# Computed changes at an antibody interface with a Streptomyces response regulator

## The starting design and how it sits

The target is a response regulator transcription factor from Streptomyces, and the sequence shown may be only one domain of it. The binder is an antibody Fv, a heavy-chain variable domain paired with a light-chain one. The structures and the binding outcomes described here are all computed, and none of them has been measured in the laboratory.

Target sequence: MTTLPPARYGTPLTGRELQILVRIAQGRTYAQIAADLGLSTASVCTHVRRLLAKLGARDRAHAVGIGMRTGLIGSHAVIRPGRRWLA

Starting design: VH: QVQLVQSGAEVKKPGASVKVSCKASGYTFTGDDINWVRQAPGQGLEWMGWIDPEDGNTNYAQKVQGRVTMTADTSTSTAYMDLRSLRSDDTAVYYCARMLIAASSGNYDEKDVWGQGTTVTVSS VL: DIVMTQTPLSLSVTPGQPASISCKSSQSLLLLGSPPLLYWYLQKPGQPPQLLIYEASNRFSGVPDRFSGSGSGTDFTLKISRVEAEDVGIYYCMQNDKSPYTFGQGTKVEIK

Here is the predicted structure of the unmutated complex.
Amino acid sequence: MTTLPPARYGTPLTGRELQILVRIAQGRTYAQIAADLGLSTASVCTHVRRLLAKLGARDRAHAVGIGMRTGLIGSHAVIRPGRRWLA
Amino acid sequence: QVQLVQSGAEVKKPGASVKVSCKASGYTFTGDDINWVRQAPGQGLEWMGWIDPEDGNTNYAQKVQGRVTMTADTSTSTAYMDLRSLRSDDTAVYYCARMLIAASSGNYDEKDVWGQGTTVTVSS
Amino acid sequence: DIVMTQTPLSLSVTPGQPASISCKSSQSLLLLGSPPLLYWYLQKPGQPPQLLIYEASNRFSGVPDRFSGSGSGTDFTLKISRVEAEDVGIYYCMQNDKSPYTFGQGTKVEIK
């Protein structure tokens, strides 16, 4: 069964969706995420659409913010900038 | 509370197939991948692949691609790993595992759990 | 594939002394602004692996504070500040940054 019912707001993320959200928070592109996880880019897009719906997020940046506030992803997924980082 | 319980040891001849089961309890089975990792006697750990129980998608290590099928039965919360065309170098302990995949604030303390292992011996 | 190389492969330690294990990856595991997806496992004799450290430096639940992890990019280290008898086993680093997931060769830690 490769087709799922539409994702509902408030439904928990799957482990796959969490893997994708973590990598979005790390600034990876969909192509990079697909290669990293052994998925097609189309599959990544489908999972992103579903995780956005589950979180009630408008876009990927909003989803990362929700994920950090609710504890789905850790604060060190986004390292604060320093002078060395800007070099 | 979270447990992965695997089927018992198997002895097989070269060319046969083996199907190892992994029954999950204590968490939402469709919420995370099940990974399969094997360990030949005296050797290190080798990742074989994962199955996503939610949609049935799989990702296999190239070394076993074409000989392995991983499946999940959501009605019994059980994952299966079927390895075909067995060779003597497939002799190993096979583990199923729920692996921690992302950092969290400790909310995921039970998110890395391994089955007890299933010994598969392939001998003439 | 990302190759994970551990050194040493075997380590014999007097109880109460420190131990240090190196893990090097063939590709960088760090993007700016993110933790490395690098993990340390201990496999005690006759047991499945158990997670010690996730994302290079975070101790998993129930892991004693004598274990610590550090590193970034391609160079990672697991340290045990005072080795105890229960720490005997084989230590593996593992990455899940990119498929296929790969383990180091393992480091056997023994008490002498």

Binder residues carry the prefix H: or L: for their chain, and residues without a prefix belong to the target. Numbering runs sequentially along each chain shown, so it may differ from standard antibody schemes.

The starting design sits across several target helices and the loops between them. On the heavy chain, H:Asp33 in CDR1 forms a salt bridge with Arg16, while H:Gly31 shares a backbone-to-backbone hydrogen bond with Gly15. H:Trp50 in CDR2 covers Arg16 and Leu39. H:Glu54 touches Leu4 but lies close to Glu17, which has the same charge. In CDR3, H:Ile101 lies against Gly15, Leu18 and Gln19, and H:Ala102 against Val22.

The light chain covers the neighboring surface. L:Leu31, L:Ser34 and L:Pro35 in CDR1 touch Arg28, Gln26 and His76 respectively. In CDR3, L:Asp97 pairs with Arg28 and L:Lys98 with Asp36, both through salt bridges. L:Ser99 joins Asp36 backbone to backbone, and L:Tyr101 hydrogen-bonds to Gln19.

## Heavy-chain CDR3 and light-chain CDR1

The first step makes a single change, H:I101W, in heavy-chain CDR3. It is predicted to bind worse than the parent sequence, which therefore stays as it is. The original isoleucine fits against Gly15, Leu18 and Gln19, whereas the model cannot place the tryptophan with confidence. A likely reason is size: the indole ring is much bulkier than the side chain it replaces.

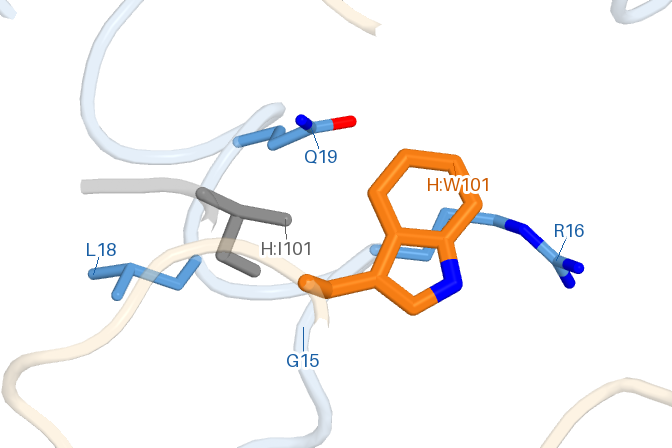
Close-up of H:I101W with target residues Gly15, Arg16, Leu18 and Gln19 in blue, the old side chain in gray and the new one in orange. Only one of the repeated predictions is pictured each time, with dashes for its possible hydrogen bonds; a bond that most other predictions lack is treated as absent in the text.

The next step makes two changes in light-chain CDR1, L:P35Q and L:P36Y. Together they are predicted to bind better, and both are carried forward in a new parent sequence. L:Pro35 touches His76, while L:Gln35 only grazes Gly74 and Ala77, and residue 36 has no lasting contact in either form. The gains appear next door: L:Leu30 makes a backbone hydrogen bond to Gln26, and L:Leu31 now lies against Val22 and Arg23, although L:Ser34 loses Gln26. Replacing two rigid prolines may let the loop settle differently, but the step cannot show which change matters more.

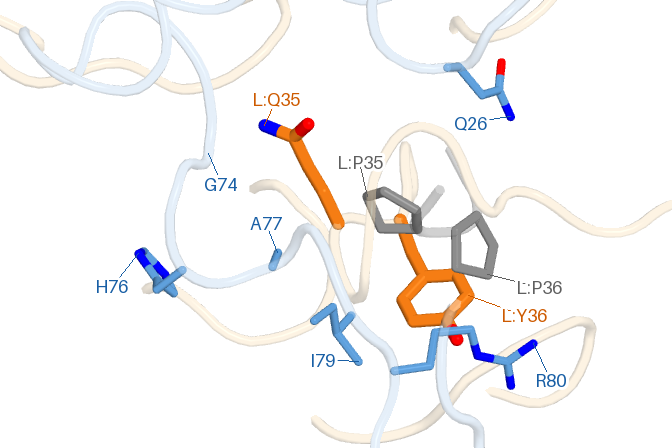
Close-up of L:P35Q and L:P36Y with target residues Gln26, Gly74, His76, Ala77, Ile79 and Arg80.

The same loop changes again with L:L32P, this time alongside L:D97E in light-chain CDR3. The pair scores below the parent sequence and is not kept. L:Leu32 covers Ala25, Ile73 and Gly74, but L:Pro32 merely brushes His76. L:Glu97 keeps its backbone hydrogen bond to Arg23 and its salt bridge with Arg28, yet it loses the salt bridge with Arg23 and comes close to the like-charged Asp36. L:Leu30 and L:Leu31 also lose their backbone hydrogen bonds to Gln26, while H:Asp32 gains one to the backbone of Gly15. The shorter proline side chain probably gives up greasy contact, though the shared step leaves the blame undivided.

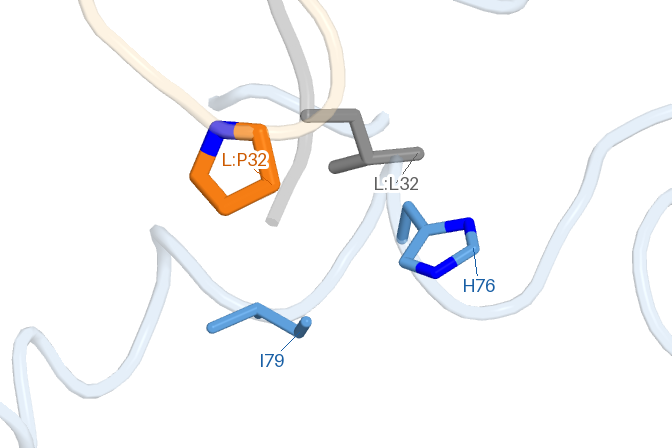
Close-up of L:L32P, with the old binder laid onto the new pose and target residues His76 and Ile79 drawn.

## The heavy-chain acids and light-chain Tyr101

Two heavy-chain changes come next, H:D32S in CDR1 and H:D55R in CDR2. This version is predicted to bind worse, so the parent sequence stands. H:Asp32 grazes Gly15, and H:Ser32 has no lasting contact at all. H:Arg55 reaches more of the target than H:Asp55 did, lying against Thr46 and His47, but it also sits near Arg50. Bringing one positive charge up to another is a plausible cost. Elsewhere, H:Ala103 gains Leu18 and L:Gln35 gains His76, while L:Leu31 loses Arg23 and L:Leu32 loses Ile73.

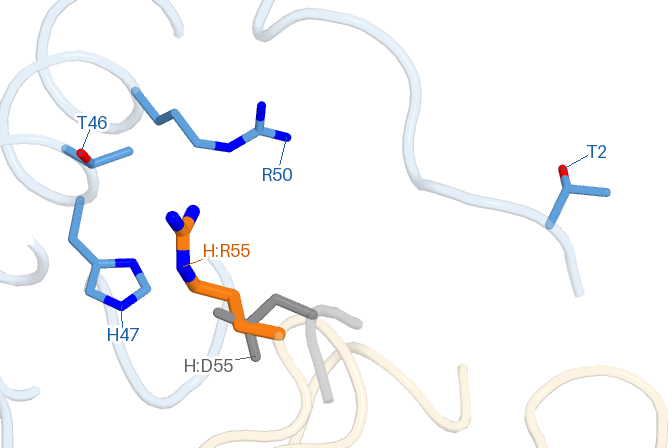
Close-up of H:D55R with target residues Thr2, Thr46, His47 and Arg50.

H:Asp32 is changed once more in the following step, which pairs H:D32E with L:Y101G in light-chain CDR3. The combination scores far below the parent sequence and is dropped. Neither new residue is placed with confidence, so there are no reliable new contacts to compare. What can be said is that L:Tyr101 hydrogen-bonds to Gln19 in the parent sequence, and glycine has no side chain with which to replace it. That loss may contribute to the large drop, but a share from H:D32E cannot be excluded.

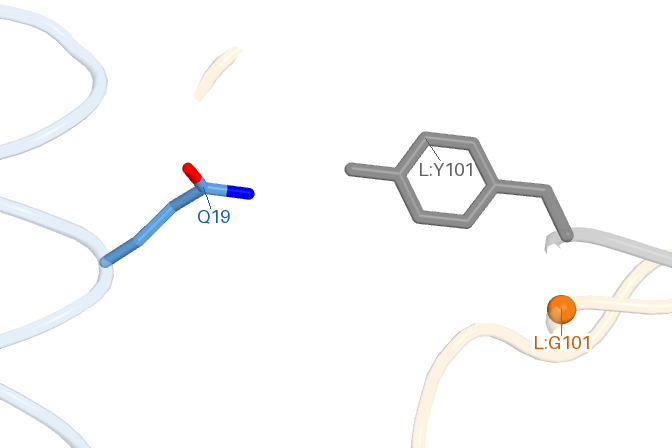
Close-up of L:Y101G, with the variant laid onto the earlier design's pose and target residue Gln19 drawn.

## Light-chain CDR1 and heavy-chain CDR1

Attention returns to light-chain CDR1 with L:L30V and L:L32Y. Here the prediction is about level with the parent sequence, and neither change is adopted. L:Val30 loses the backbone hydrogen bond to Gln26 and only skims Val22, Arg23 and Gln26. L:Tyr32 trades Ala25, Ile73 and Gly74 for Leu18, Gln19 and Val22, and adds a hydrogen bond to Arg23. The whole pose moves: L:Asp97 gains a backbone hydrogen bond to Gln19, while H:Gly31 loses its bond with Gly15 and L:Leu31 loses Val22. H:Glu54 also moves away from Glu17. Tyrosine is both aromatic and polar, which may help it make a new set of contacts that offsets the old one.

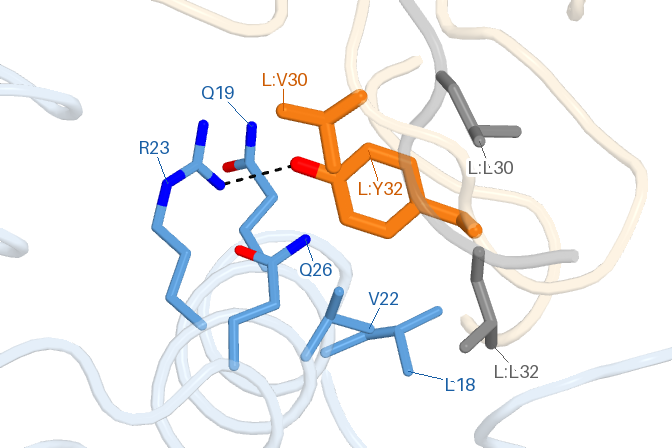
Close-up of L:L32Y and L:L30V, with the old binder laid onto the new pose and target residues Leu18, Gln19, Val22, Arg23 and Gln26 drawn.

A little further along the loop, the next step makes L:G33L and L:S34G. It scores much the same as the parent sequence, which is retained. L:Leu33 grazes Ala77 just as L:Gly33 did, and L:Gly34 gives up the faint touch that L:Ser34 had on the same residue. L:Leu32 also loses Ile73. With so little contact at either position to begin with, a small effect is unsurprising.

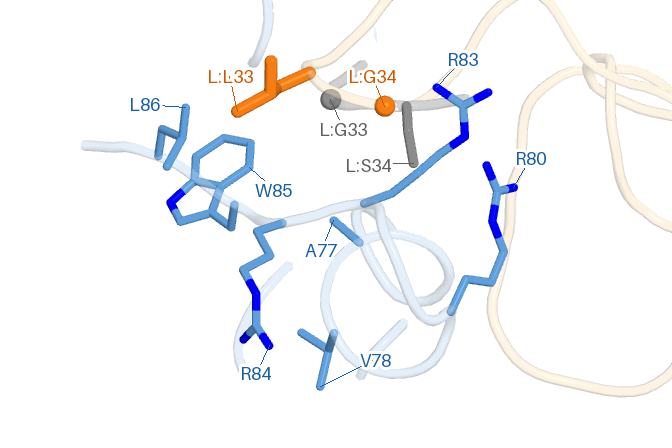
Close-up of L:G33L and L:S34G with target residues Ala77, Val78, Arg80, Arg83, Arg84, Trp85 and Leu86.

On the heavy chain, H:D32V and H:D33I replace neighboring acids in CDR1. The result is predicted to bind far worse, and the parent sequence is unchanged. H:Asp33 holds a salt bridge with Arg16, whereas H:Asp32 only touches Gly15 lightly. Neither replacement is placed with confidence. Valine and isoleucine carry no charge, so the lost partner for Arg16 is a reasonable suspect, although the two changes are not separated.

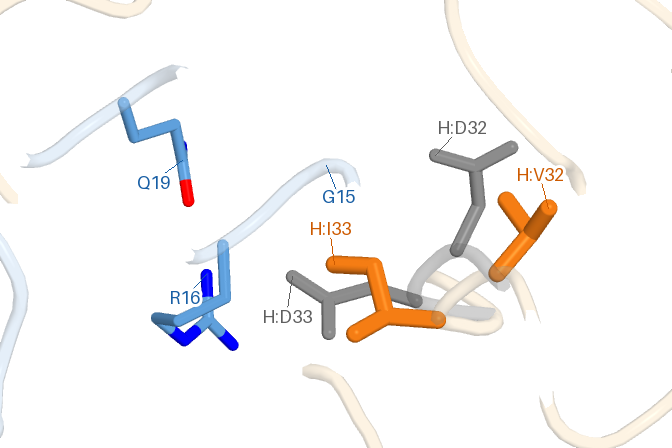
Close-up of H:D33I and H:D32V, with the variant laid onto the earlier design's pose and target residues Gly15, Arg16 and Gln19 drawn.

## Light-chain CDR3 and heavy-chain CDR3

A single change in light-chain CDR3, L:S99V, makes up the next step. It scores far above the parent sequence and becomes part of it. L:Val99 keeps the backbone-to-backbone hydrogen bond with Asp36 that L:Ser99 made, and its side chain now also rests against Leu37. Around it, L:Lys98 forms a salt bridge with Asp36, and the side chain of L:Gln35 hydrogen-bonds to the backbone of Gly74. Because nothing else changes, the gain belongs to this substitution. Exchanging a small polar side chain for a greasy one beside a leucine is the likely reason.

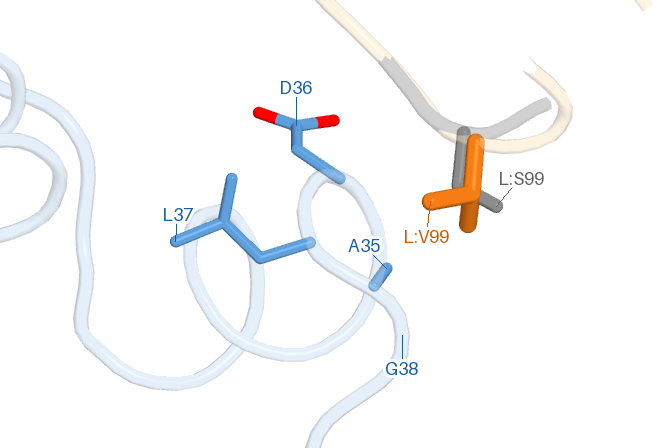
Close-up of L:S99V with target residues Ala35, Asp36, Leu37 and Gly38.

Two heavy-chain changes follow, H:N57D in CDR2 and H:A102Y in CDR3. The pair is predicted to bind better, and both changes join the parent sequence. H:Asp57 grazes Leu39 and Ser43 exactly as H:Asn57 did. At position 102 the picture changes considerably: alanine barely reaches Leu18, while tyrosine covers Leu18, Val22 and Ile73, and its side chain hydrogen-bonds to the backbone of Gly74. The contacts therefore point to the larger, aromatic H:Tyr102 as the probable source of the gain, though H:N57D is never tested alone.

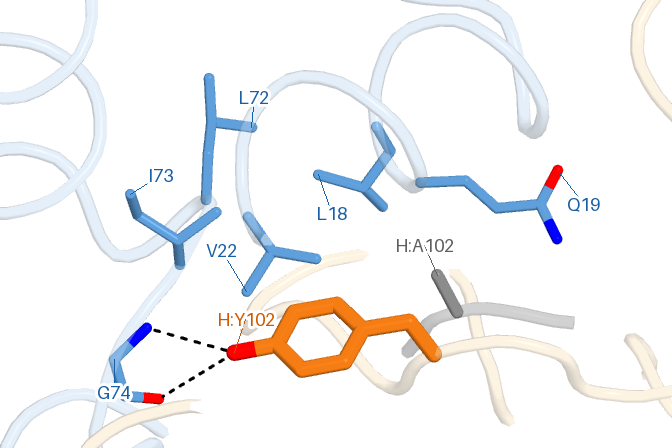
Close-up of H:A102Y with target residues Leu18, Gln19, Val22, Leu72, Ile73 and Gly74.

The same heavy-chain position changes again in H:Y102P, together with L:K98V. This version is predicted to bind worse and is set aside. H:Pro102 retains only a light touch on Leu18, and L:Val98 still lies against Asp36 but can no longer form a salt bridge with it. The pose shifts as well. H:Trp50 gains a hydrogen bond to the backbone of Leu37, while L:Leu32 loses Ile73 and L:Tyr101 loses its hydrogen bond to Gln19. Losing an aromatic ring and a positive charge together fits the decline, but their shares remain unknown.

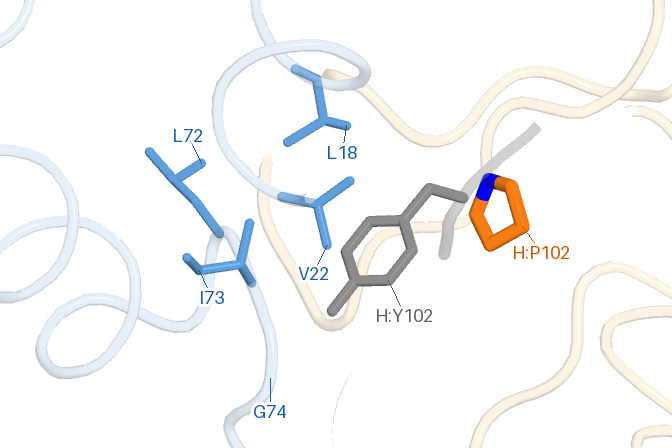
Close-up of H:Y102P with target residues Leu18, Val22, Leu72, Ile73 and Gly74.

## Light-chain CDR2 and its surroundings

In light-chain CDR2, the change L:R59V is made alone. Its score is practically equal to that of the parent sequence, which carries on unaltered. Neither arginine nor valine has a lasting contact with the target here, so the contacts give no reason to expect a difference.

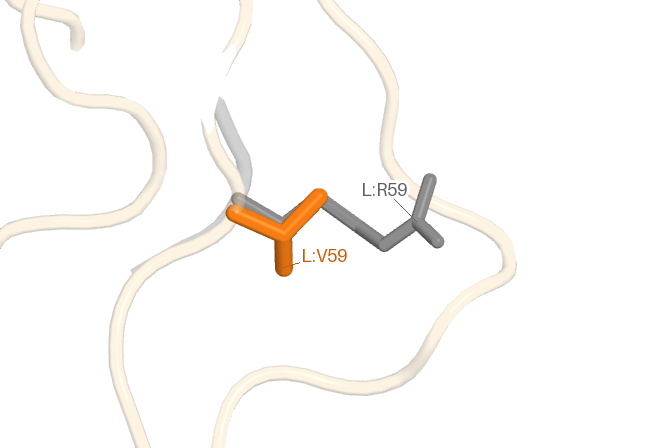
Close-up of L:R59V, where no target residue is close enough to be drawn.

The next step joins H:Y108Q in heavy-chain CDR3 with L:L31H in light-chain CDR1. No clear difference from the parent sequence is predicted, and neither change is kept. H:Tyr108 has no lasting contact, while H:Gln108 lies against Ala77 and Ile79. L:His31 keeps its backbone hydrogen bond to Gln26 but gives up the contact with Val22 and Arg23. As the pose shifts, L:Leu30 turns to Arg23, Gln26 and Arg28 and loses its own backbone bond to Gln26. L:Leu32 loses Ala25, and L:Asp97 loses its salt bridge with Arg23. Gains and losses may simply offset each other.

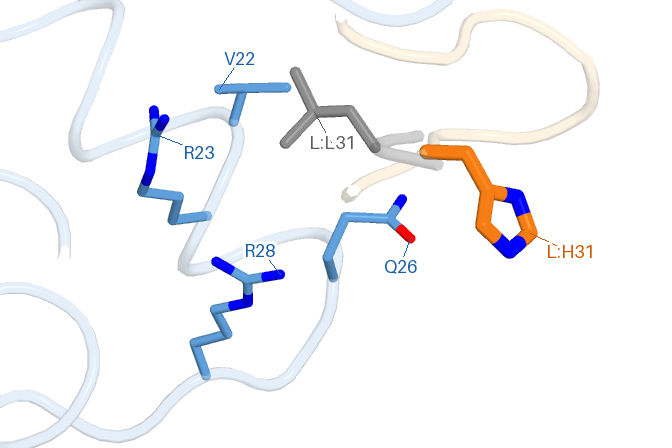
Close-up of L:L31H with target residues Val22, Arg23, Gln26 and Arg28.

Back in light-chain CDR2, L:N58E is another change made by itself. It is predicted to bind about as well as the parent sequence, which stays in place. Residue 58 lacks a lasting target contact as asparagine and as glutamate, so the added negative charge appears to have no close partner.

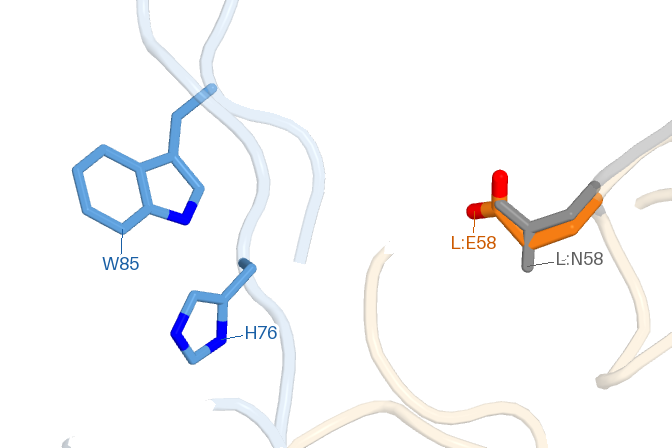
Close-up of L:N58E with target residues His76 and Trp85.

H:Asp33 changes again in the next step, through H:D33Y, with H:A103D added in heavy-chain CDR3. The two together score far below the parent sequence and are rejected. H:Tyr33 still lies against Arg16 but, being uncharged, cannot keep the salt bridge, which probably hurts. H:Asp103 gains a backbone hydrogen bond to His76, and L:Tyr54 and L:Asn58 also move onto that residue. Against this, H:Trp50 loses Arg16 and L:Lys98 loses its salt bridge with Asp36, while H:Glu54 no longer sits near Glu17. The part played by H:A103D remains open.

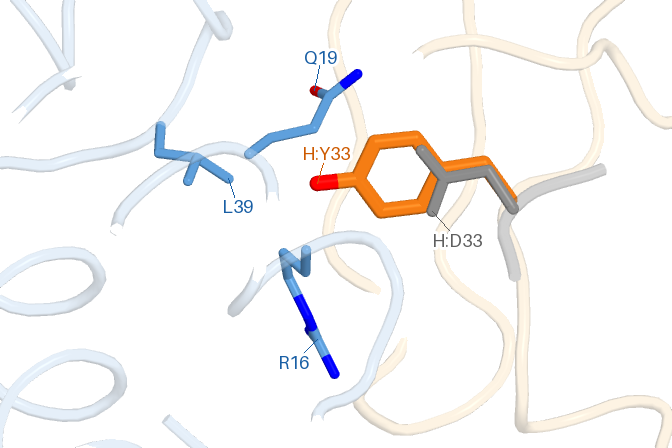
Close-up of H:D33Y with target residues Arg16, Gln19 and Leu39.

H:Y108D in heavy-chain CDR3 and L:S61Q in light-chain CDR2 form the next pair. The prediction is essentially unchanged, and so is the parent sequence. None of the residues involved, old or new, holds a lasting contact with the target, which agrees with the flat result.

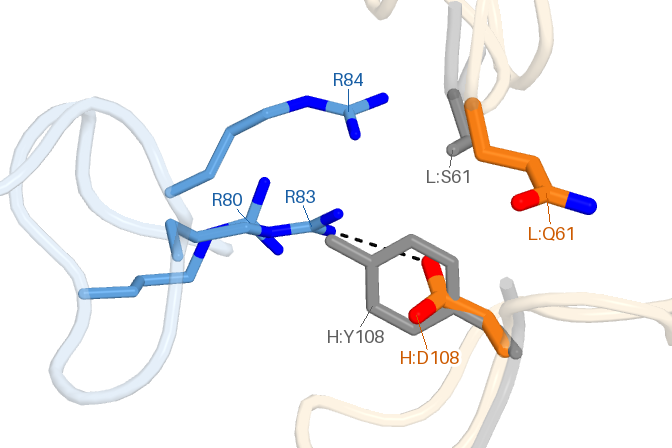
Close-up of H:Y108D and L:S61Q with target residues Arg80, Arg83 and Arg84.

H:Y108F then appears beside L:D97E, a change already seen in another pairing. This combination scores on a par with the parent sequence and is not carried forward. H:Phe108 finds no lasting contact. L:Glu97 keeps its backbone hydrogen bond to Arg23 and its salt bridge with Arg28, but loses the salt bridge with Arg23 and approaches Asp36. L:Leu31 loses its backbone bond to Gln26. Retaining the negative charge probably limits the damage.

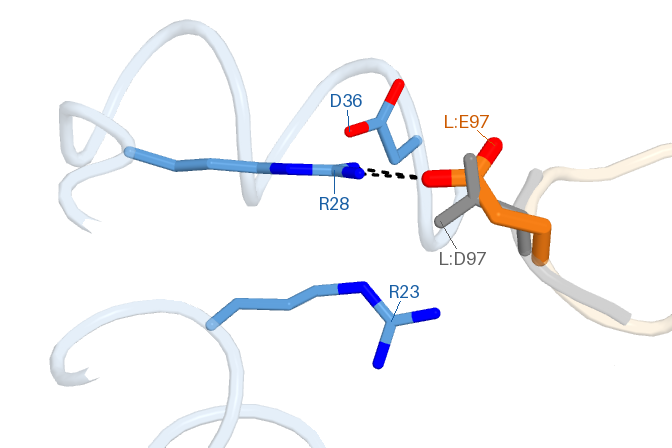
Close-up of L:D97E with target residues Arg23, Arg28 and Asp36.

## The final complex

The overall best is the parent sequence as it now stands, with L:P35Q, L:P36Y, L:S99V, H:N57D and H:A102Y. It is predicted to bind far better than the starting design, and its modelled interface is confident. Beyond the contacts already described, H:Asn59 hydrogen-bonds to the backbone of Gly38, and H:Ser104 and H:Ser105 do the same along Gly71 and Leu72.

Final design: VH: QVQLVQSGAEVKKPGASVKVSCKASGYTFTGDDINWVRQAPGQGLEWMGWIDPEDGDTNYAQKVQGRVTMTADTSTSTAYMDLRSLRSDDTAVYYCARMLIYASSGNYDEKDVWGQGTTVTVSS VL: DIVMTQTPLSLSVTPGQPASISCKSSQSLLLLGSQYLLYWYLQKPGQPPQLLIYEASNRFSGVPDRFSGSGSGTDFTLKISRVEAEDVGIYYCMQNDKVPYTFGQGTKVEIK

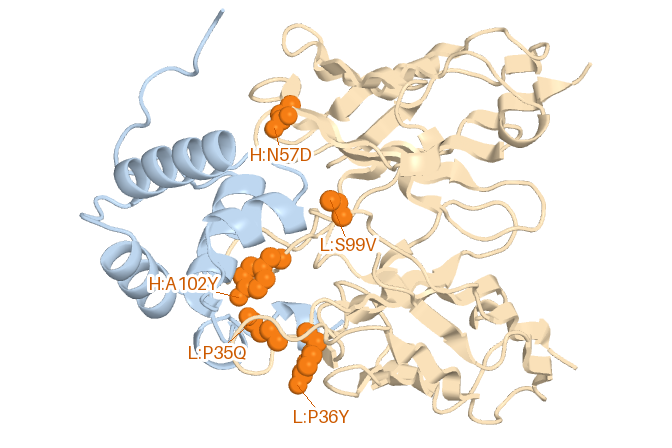
The whole final complex, with the target in pale blue, the binder in pale orange and the side chains that differ from the start as orange spheres.

## What this target wants from a binder

The predictions favor greasy or aromatic side chains over the patch formed by Leu18, Val22, Leu37 and Ile73. L:Val99 has the clearest support, since it was tested alone. H:Tyr102 is well supported by its contacts, though it was always changed with a partner. H:Ile101 should stay moderate in size, because tryptophan alone lowers the prediction. At L:32, leucine and tyrosine both appear workable, while proline is best avoided.

Charge matters around this patch. An acid at H:33 suits Arg16, and both uncharged replacements fell in large drops, each with a second change present. H:Asp32 is also safer left alone, since every step that altered it lost ground, never by itself. An acid at L:97 faces Arg23 and Arg28, and L:Lys98 answers Asp36. L:Tyr101 is worth keeping for Gln19. A positive charge at H:55, near Arg50, is a poor prospect.

Other positions leave more freedom. H:108, L:58, L:59 and L:61 tolerate the changes tried, as do L:33 and L:34, so they offer little predicted gain but some room for other design needs.